# Minibinder design against a ChrR-like cupin domain-containing protein

The target is a ChrR-like cupin domain-containing protein from Actinomycetes.

Target sequence: MSTTPTTTQTGRPADGHRPATVLRGLLSPEGLDALDWTTWSEPGRAGVEAVRLYTTDGPSPATGLISRMGPGAHGDLHEHLGYEAMFVLQGELCDDSGARYTTGDLIVVEPGSVHQVSTETGCVVLGFRDAPTAPLG

Starting binder: PPSSGRPLTPAEIAATRRRIRQILRRYGLDLDDATFDRLFNEAVREHPNSAEAIVRYVNRRAFLRADFLGI

This is the structural model for those sequences.
Amino acid sequence: MSTTPTTTQTGRPADGHRPATVLRGLLSPEGLDALDWTTWSEPGRAGVEAVRLYTTDGPSPATGLISRMGPGAHGDLHEHLGYEAMFVLQGELCDDSGARYTTGDLIVVEPGSVHQVSTETGCVVLGFRDAPTAPLG
Amino acid sequence: PPSSGRPLTPAEIAATRRRIRQILRRYGLDLDDATFDRLFNEAVREHPNSAEAIVRYVNRRAFLRADFLGI
């Protein structure tokens, strides 16, 4: 939003229209720390905070999110029902194949892929899933 | 590990059913008994010799509509 003192709101909702949401400074530790992190209390991950960007309506929801994983964080083994593109914004992410991904890496996970991810030292990952994941236990 | 081609025993089927129920319960998925039984029976019919394939069949369909951040 502009800092201009007018009362005009750029992108004021009318008939459901809305302005874009802007998250700034994601390539800096300061910008990442300023995000509205929520502790991930749902099953399937330990040591994770998240910022939900969106979840689409209807069957097979697509989700955009940013995950911050603390040292030692991990997720449950799961199957991807669609694609997920993941971009490492900070730190290092590992998977159960032994692959390691670090800042600036982009990973594309294909439907039917089964994996478990973790981090020893922590990471922040921007992710876009075009369908849910299904846990395998 | 495929025992290539043989149907699962009743004990193996029951264990697979319990595993799927436990996963659904852990993730708080409210799937009624009739829907679960239909999906599970379909899965066994389609994959009579693989517990892993049965789990994947049911879970793909159960979680397709999930709205979880945790996965």
């Amino acid at each position: 939003m502009s800092t201009t003192p007018t009362t005009t709101q750029t992108g004021r909702p009318a008939d459901g229209h809305r302005p874009a949401t802007v998250l700034r400074g994601l390539l800096s530790p300061e910008g990442l720390d300023a995000l509205d992190w929520t502790t991930w209390s749902e099953p399937g991950r330990a040591g994770v905070e998240a910022v939900r960007l969106y979840t689409t309506d209807g069957p097979s929801p697509a989700t955009g999110l940013i995950s911050r994983m603390g040292p030692g964080a991990h997720g449950d083994l799961h199957e991807h029902l669609g694609y997920e593109a993941m971009f490492v914004l900070q730190g290092e992410l590992c998977d159960d194949s032994g692959a390691r991904y670090t800042t600036g890496d982009l990973i594309v996970v294909e439907p039917g892929s089964v994996h478990q991810v973790s981090t020893e030292t922590g990471c922040v990952v921007l992710g876009f899933r075009d369908a849910p994941t299904a846990p395998l236990g | 590990p495929p025992s290539s081609g043989r149907p699962l025993t009743p004990a193996e089927i029951a264990a697979t059913r319990r595993r799927i129920r436990q996963i659904l319960r852990r993730y708080g998925l409210d799937l009624d008994d009739a829907t679960f039984d239909r999906l599970f029976n379909e899965a066994v019919r389609e994959h009579p010799n693989s517990a892993e394939a049965i789990v994947r069949y049911v879970n793909r369909r159960a979680f397709l509509r999930a709205d979880f951040l945790g996965i």

All structures and effects of sequence changes are inferred from computational predictions, not measured.

1. Y27Q/R60N alters both of the starting binder's contact helices. Y27 rests on target P43 and P135 and hydrogen-bonds to D76, while R60 lies against target L81 and forms a salt bridge with E79. Summary for this mutant: a predicted setback. It has no reliable placement on the target, perhaps because an aromatic ring and a charge pair disappear together. The starting design stays the parent, the best design so far and the basis for the next mutant.

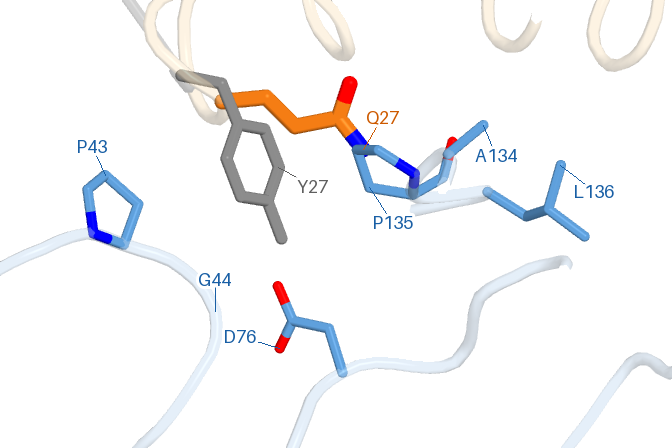
Y27Q overlaid on the parent's pose near target P43, D76 and P135, with the old side chain gray, the new one orange and target residues blue. These views use one predicted model apiece and draw its polar contacts as dashes; the text follows the consensus of the predictions, so the two can differ.

2. I23T/Y27W/F68Y/L69I revisits Y27 and changes I23, which lies along target P135, L136 and G137. In the binder's tail, F68 makes a backbone hydrogen bond to target R129, and L69 contacts target W40 and E42. The set probably impairs binding, according to the prediction, and is dropped. Its position is uncertain. Threonine offers less nonpolar surface and tryptophan lacks tyrosine's hydroxyl, but neither can be singled out.

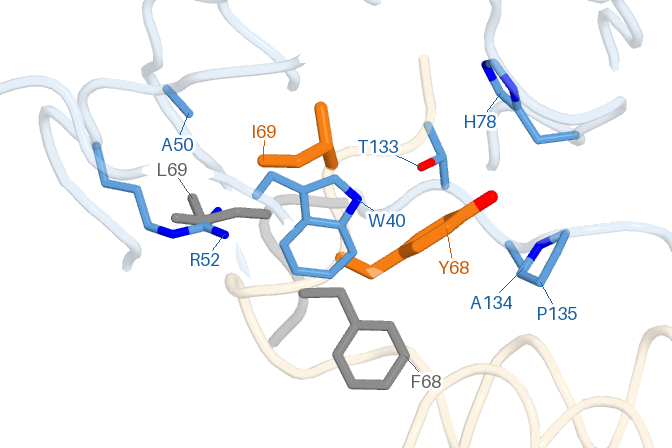
L69I and F68Y, with target W40, R52, H78 and P135.

3. R65K/F68V/G70N changes F68 and two other tail residues: R65 grazes target P59 to P61, and G70 grazes target R45. Upon these replacements, the complex is predicted to form more readily, and the mutant becomes the parent. K65 settles against target P59, and the backbone hydrogen bond to target R129 passes from position 68 to N70. L69 also reaches target L65, and I71 reaches target V48, suggesting that the whole tail sits better.

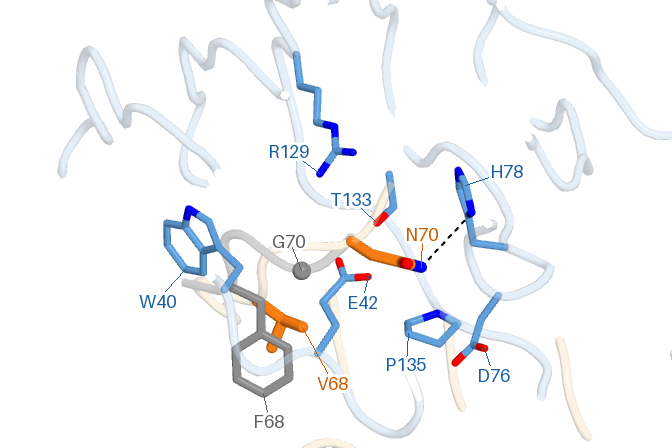
G70N and F68V, with target H78, R129 and T133.

4. Y27W/R56K/K65L/N70R replaces Y27, beside target D76 and P135, and the newly placed K65 and N70. It also changes R56, which pairs with target E79, hydrogen-bonds to the G112 backbone and touches L136. In their presence, predicted binding appears greatly diminished, so the parent stands. No dependable pose emerges. One possibility is that arginine at binder position 70 is unwelcome beside the positive target R129.

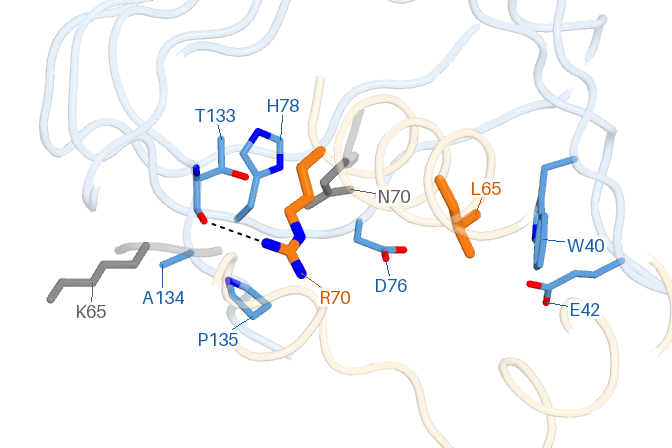
N70R and K65L, with target E42, D76, H78 and T133.

5. I23R/R56V/R60L/I71V replaces I23 on target P135 to G137, both arginines paired with target E79, and I71 on target V48, M69 and G75. Summary for this set: a large predicted setback, and it is discarded. The binder cannot be placed with confidence. Putting charge on a nonpolar patch while removing salt bridges could explain this, although the effects are not separable.

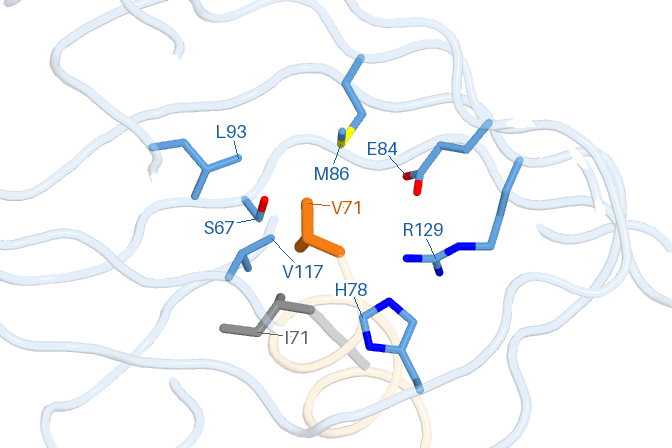
I71V, with target S67, H78, V117 and R129.

6. D67W/L69K/N70T changes the tail, where D67 forms a salt bridge with target R52, L69 leans on target W40 and L65, and N70 bonds to target R129. The combination probably impairs binding severely, as modelled, and is not kept. Its contacts are unresolved, but a charged lysine seems a poor substitute for leucine against hydrophobic side chains.

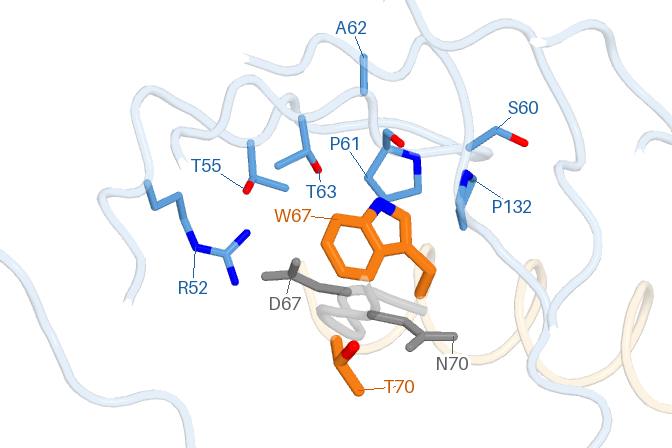
D67W and N70T overlaid on the parent's pose, near target R52, T55 and P61.

7. R56M/L64A replaces the arginine contacting target E79, G112 and L136, and a leucine that only brushes target P59 to P61, L81 and P132. Upon this change, the modelled complex forms more readily, giving a new parent. M56 keeps only the L136 contact, and A64 stays marginal. Binder R60 loses its packing against target E79 but retains the salt bridge. Nonpolar cover for L136 may be worth more here than arginine's polar bonds.

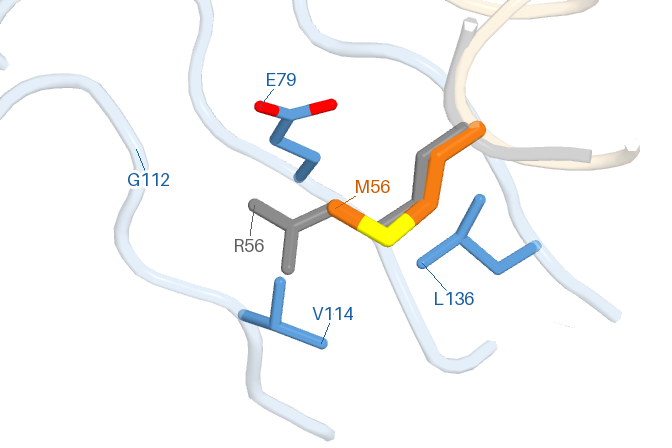
R56M, with target E79, G112, V114 and L136.

8. K65L/N70F changes K65, on target P59, and N70, which now touches target H78 and hydrogen-bonds to T133 as well as R129. In the presence of this pair, computed binding appears sharply diminished, and the parent is retained. No trustworthy arrangement is found. Phenylalanine is bulky and cannot make asparagine's side-chain hydrogen bonds, though K65L, also present in mutant 4, may share the blame.

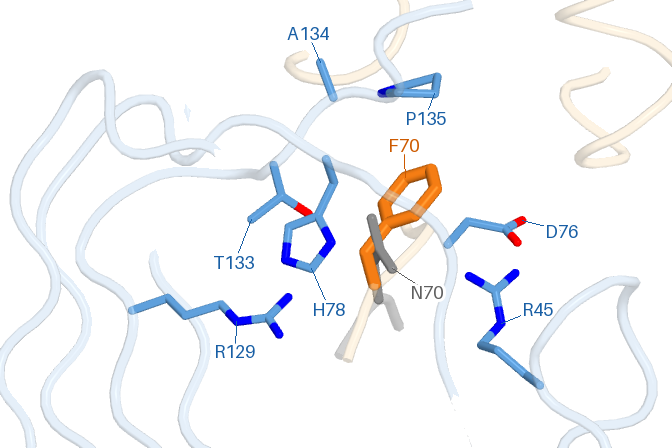
N70F, with target R45, H78, R129 and T133.

9. R26G removes a first-helix side chain that forms a salt bridge with target D76. Summary for R26G: a major predicted setback, so R26 stays. This replacement alone leaves the binder without a well-defined position. The lost charge pair is a likely cause, and glycine may also loosen the helix.

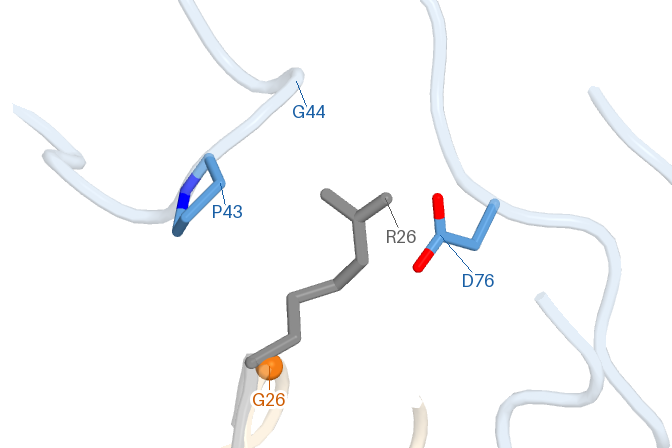
R26G overlaid on the parent's pose, near target P43, G44 and D76.

10. R25E reverses the charge of the neighbouring binder residue, which has no lasting target contact. It probably improves binding, by the prediction, and is carried forward. E25 makes no steady contact either, so the contacts do not explain the gain. An effect on overall charge or on the helix is conceivable.

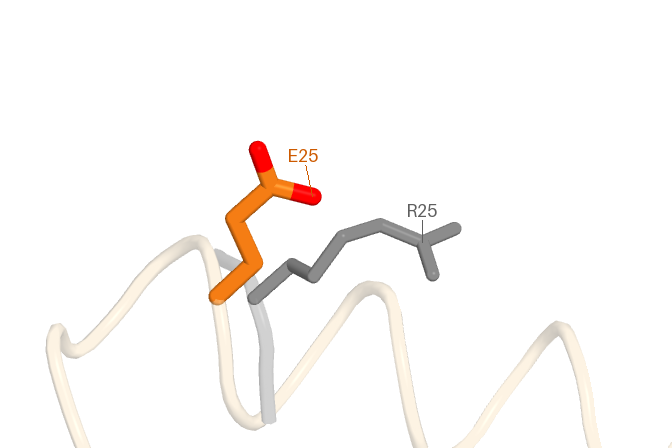
R25E, with no target residue close enough to be drawn.

11. L31V/M56R changes a binder loop residue without a stable target contact and the methionine resting on target L136. Upon these replacements, the complex is expected to form less readily, and both are dropped. R56 regains its bonds to target E79 and G112, while binder I71 shifts from target V48 to V117. The restored polar bonds apparently do not offset the costs, to which L31V may contribute.

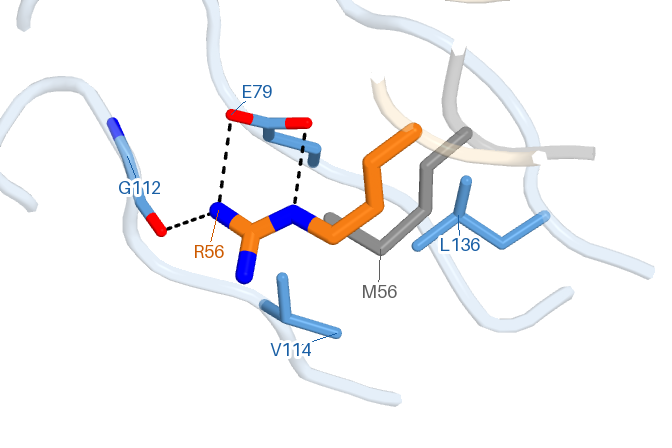
M56R, with target E79, G112, V114 and L136.

12. R26K/I54V/M56R/A66S changes R26, on target E42 and D76, and M56, on target L136. I54 has no regular target contact, and A66 skims target P61 and P132. In their presence, modelled binding appears diminished, leaving the parent unchanged. K26 keeps the D76 salt bridge and R56 pairs with target E79, but binder V55 leaves L136 and binder D67 leaves target R52 and T55. M56R, shared with the previous mutant, is a plausible cause.

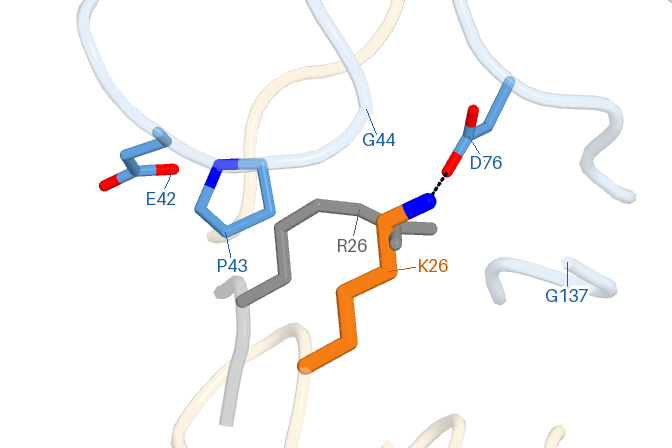
R26K, with target E42, P43 and D76.

13. P1S/Q22A alters the binder's first residue and a first-helix position, neither in consistent contact with the target. Summary for this pair: a neutral change in the prediction, and the parent is kept. The new residues do not engage the target either, which probably accounts for the lack of effect.

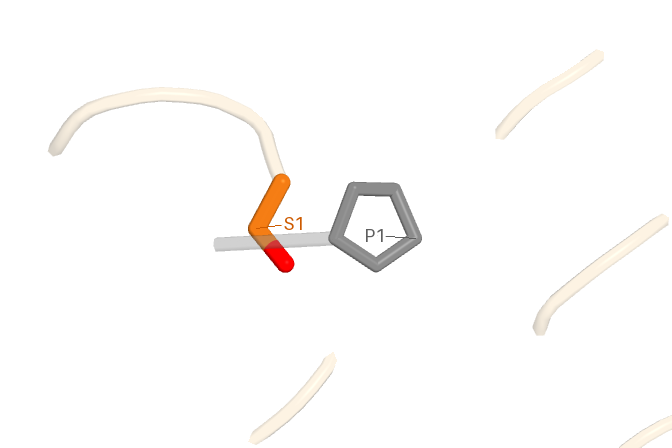
P1S, with no target residue near enough to show.

14. M56R alone replaces the methionine against target L136. It probably impairs binding, as computed, so M56 remains. Arginine again bonds to target E79 and G112 and touches L136, while binder V55 loses its L136 contact. This isolates a preference for methionine over arginine. Stripping water from the charged group may cost more than its bonds repay, which would also fit mutants 7, 11 and 12.

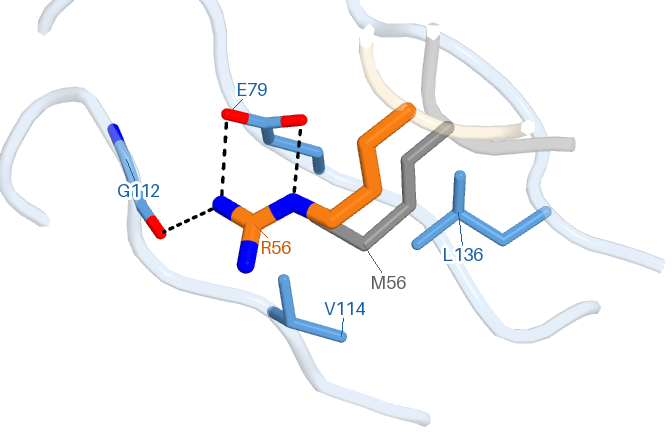
M56R, beside target E79, G112 and L136.

15. D30E/E52M/K65R/A66S changes two binder acids without steady target contacts, along with K65 on target P59 and A66 at the edge of target P61 and P132. Upon these replacements, the predicted complex forms more readily, and the mutant becomes the parent. M52 now lies against target L136, while the other replacements leave their contacts much as before. Binder D67 loses its hold on target R52 and T55. Extra hydrophobic cover for L136 is a likely contributor, but E52M is not tested alone.

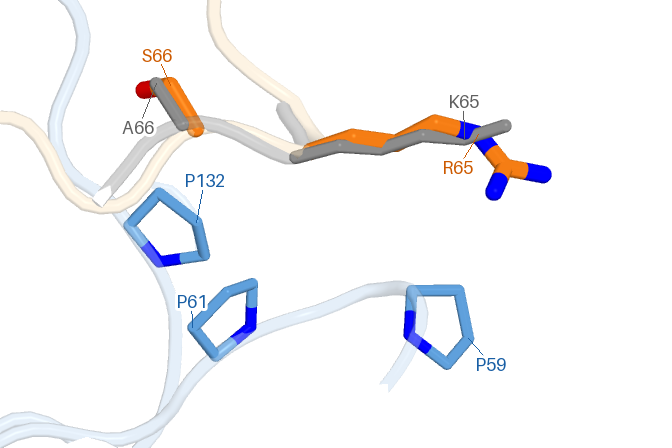
K65R and A66S, with target P59, P61 and P132.

16. M56N/D67Y/I71Y changes M56 on target L136 and D67, now only loosely near target R52 and T55. It also replaces I71, which sits against target V48 and M69 with a backbone hydrogen bond to H78. In their presence, predicted binding appears much diminished, and the set is discarded. The binder finds no convincing pose. Asparagine may cover L136 poorly, and the tyrosines may crowd the tail.

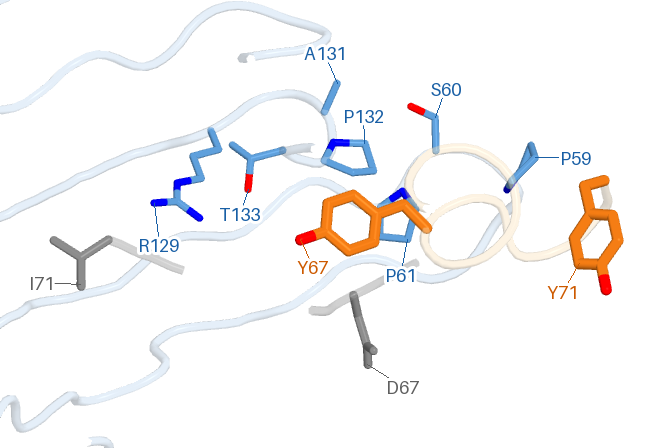
I71Y and D67Y overlaid on the parent's pose, near target P59, P61, R129 and P132.

Mutant 15 is the best design overall, with a confidently modelled interface and far better predicted binding than the start. It carries R25E/D30E/E52M/R56M/L64A/A66S/F68V/G70N, with position 65 back to arginine.

Final binder: PPSSGRPLTPAEIAATRRRIRQILERYGLELDDATFDRLFNEAVREHPNSAMAIVMYVNRRAFARSDVLNI

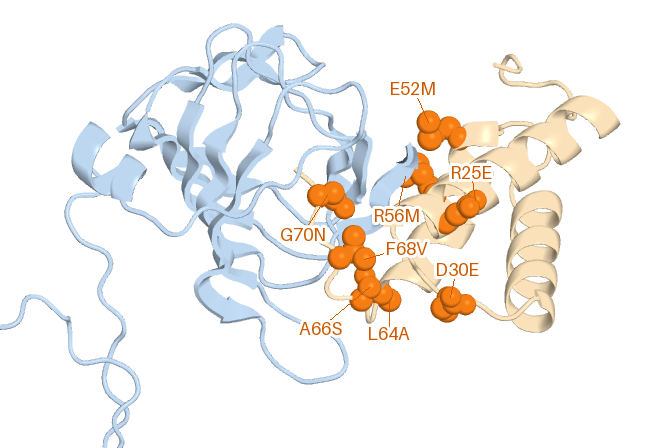
The final complex, with the target pale blue, the binder pale orange and side chains that differ from the start as orange spheres.

The predictions favor a binder that surrounds target A134 to G137 with nonpolar side chains. Binder I23, M52, V55 and M56 cover L136, the rings of Y27 and F63 meet P135, and R19 and N59 hydrogen-bond to this stretch of backbone. Nearby, they favor keeping positive residues at binder 26, facing target E42 and D76, and at binder 60, facing target E79. In the tail, the favored arrangement has hydrophobic L69 on target W40, compact polar N70 by target H78, R129 and T133, and aliphatic I71 on target V48 and M69.

The clearest things to avoid are glycine at binder 26 and arginine at 56, despite the salt bridge the latter adds. Polar residues at 23, loss of Y27 or R60, leucine at 65, charge at 69 and bulky side chains at 67, 70 or 71 also accompany poorer predictions, though only in combination with other replacements.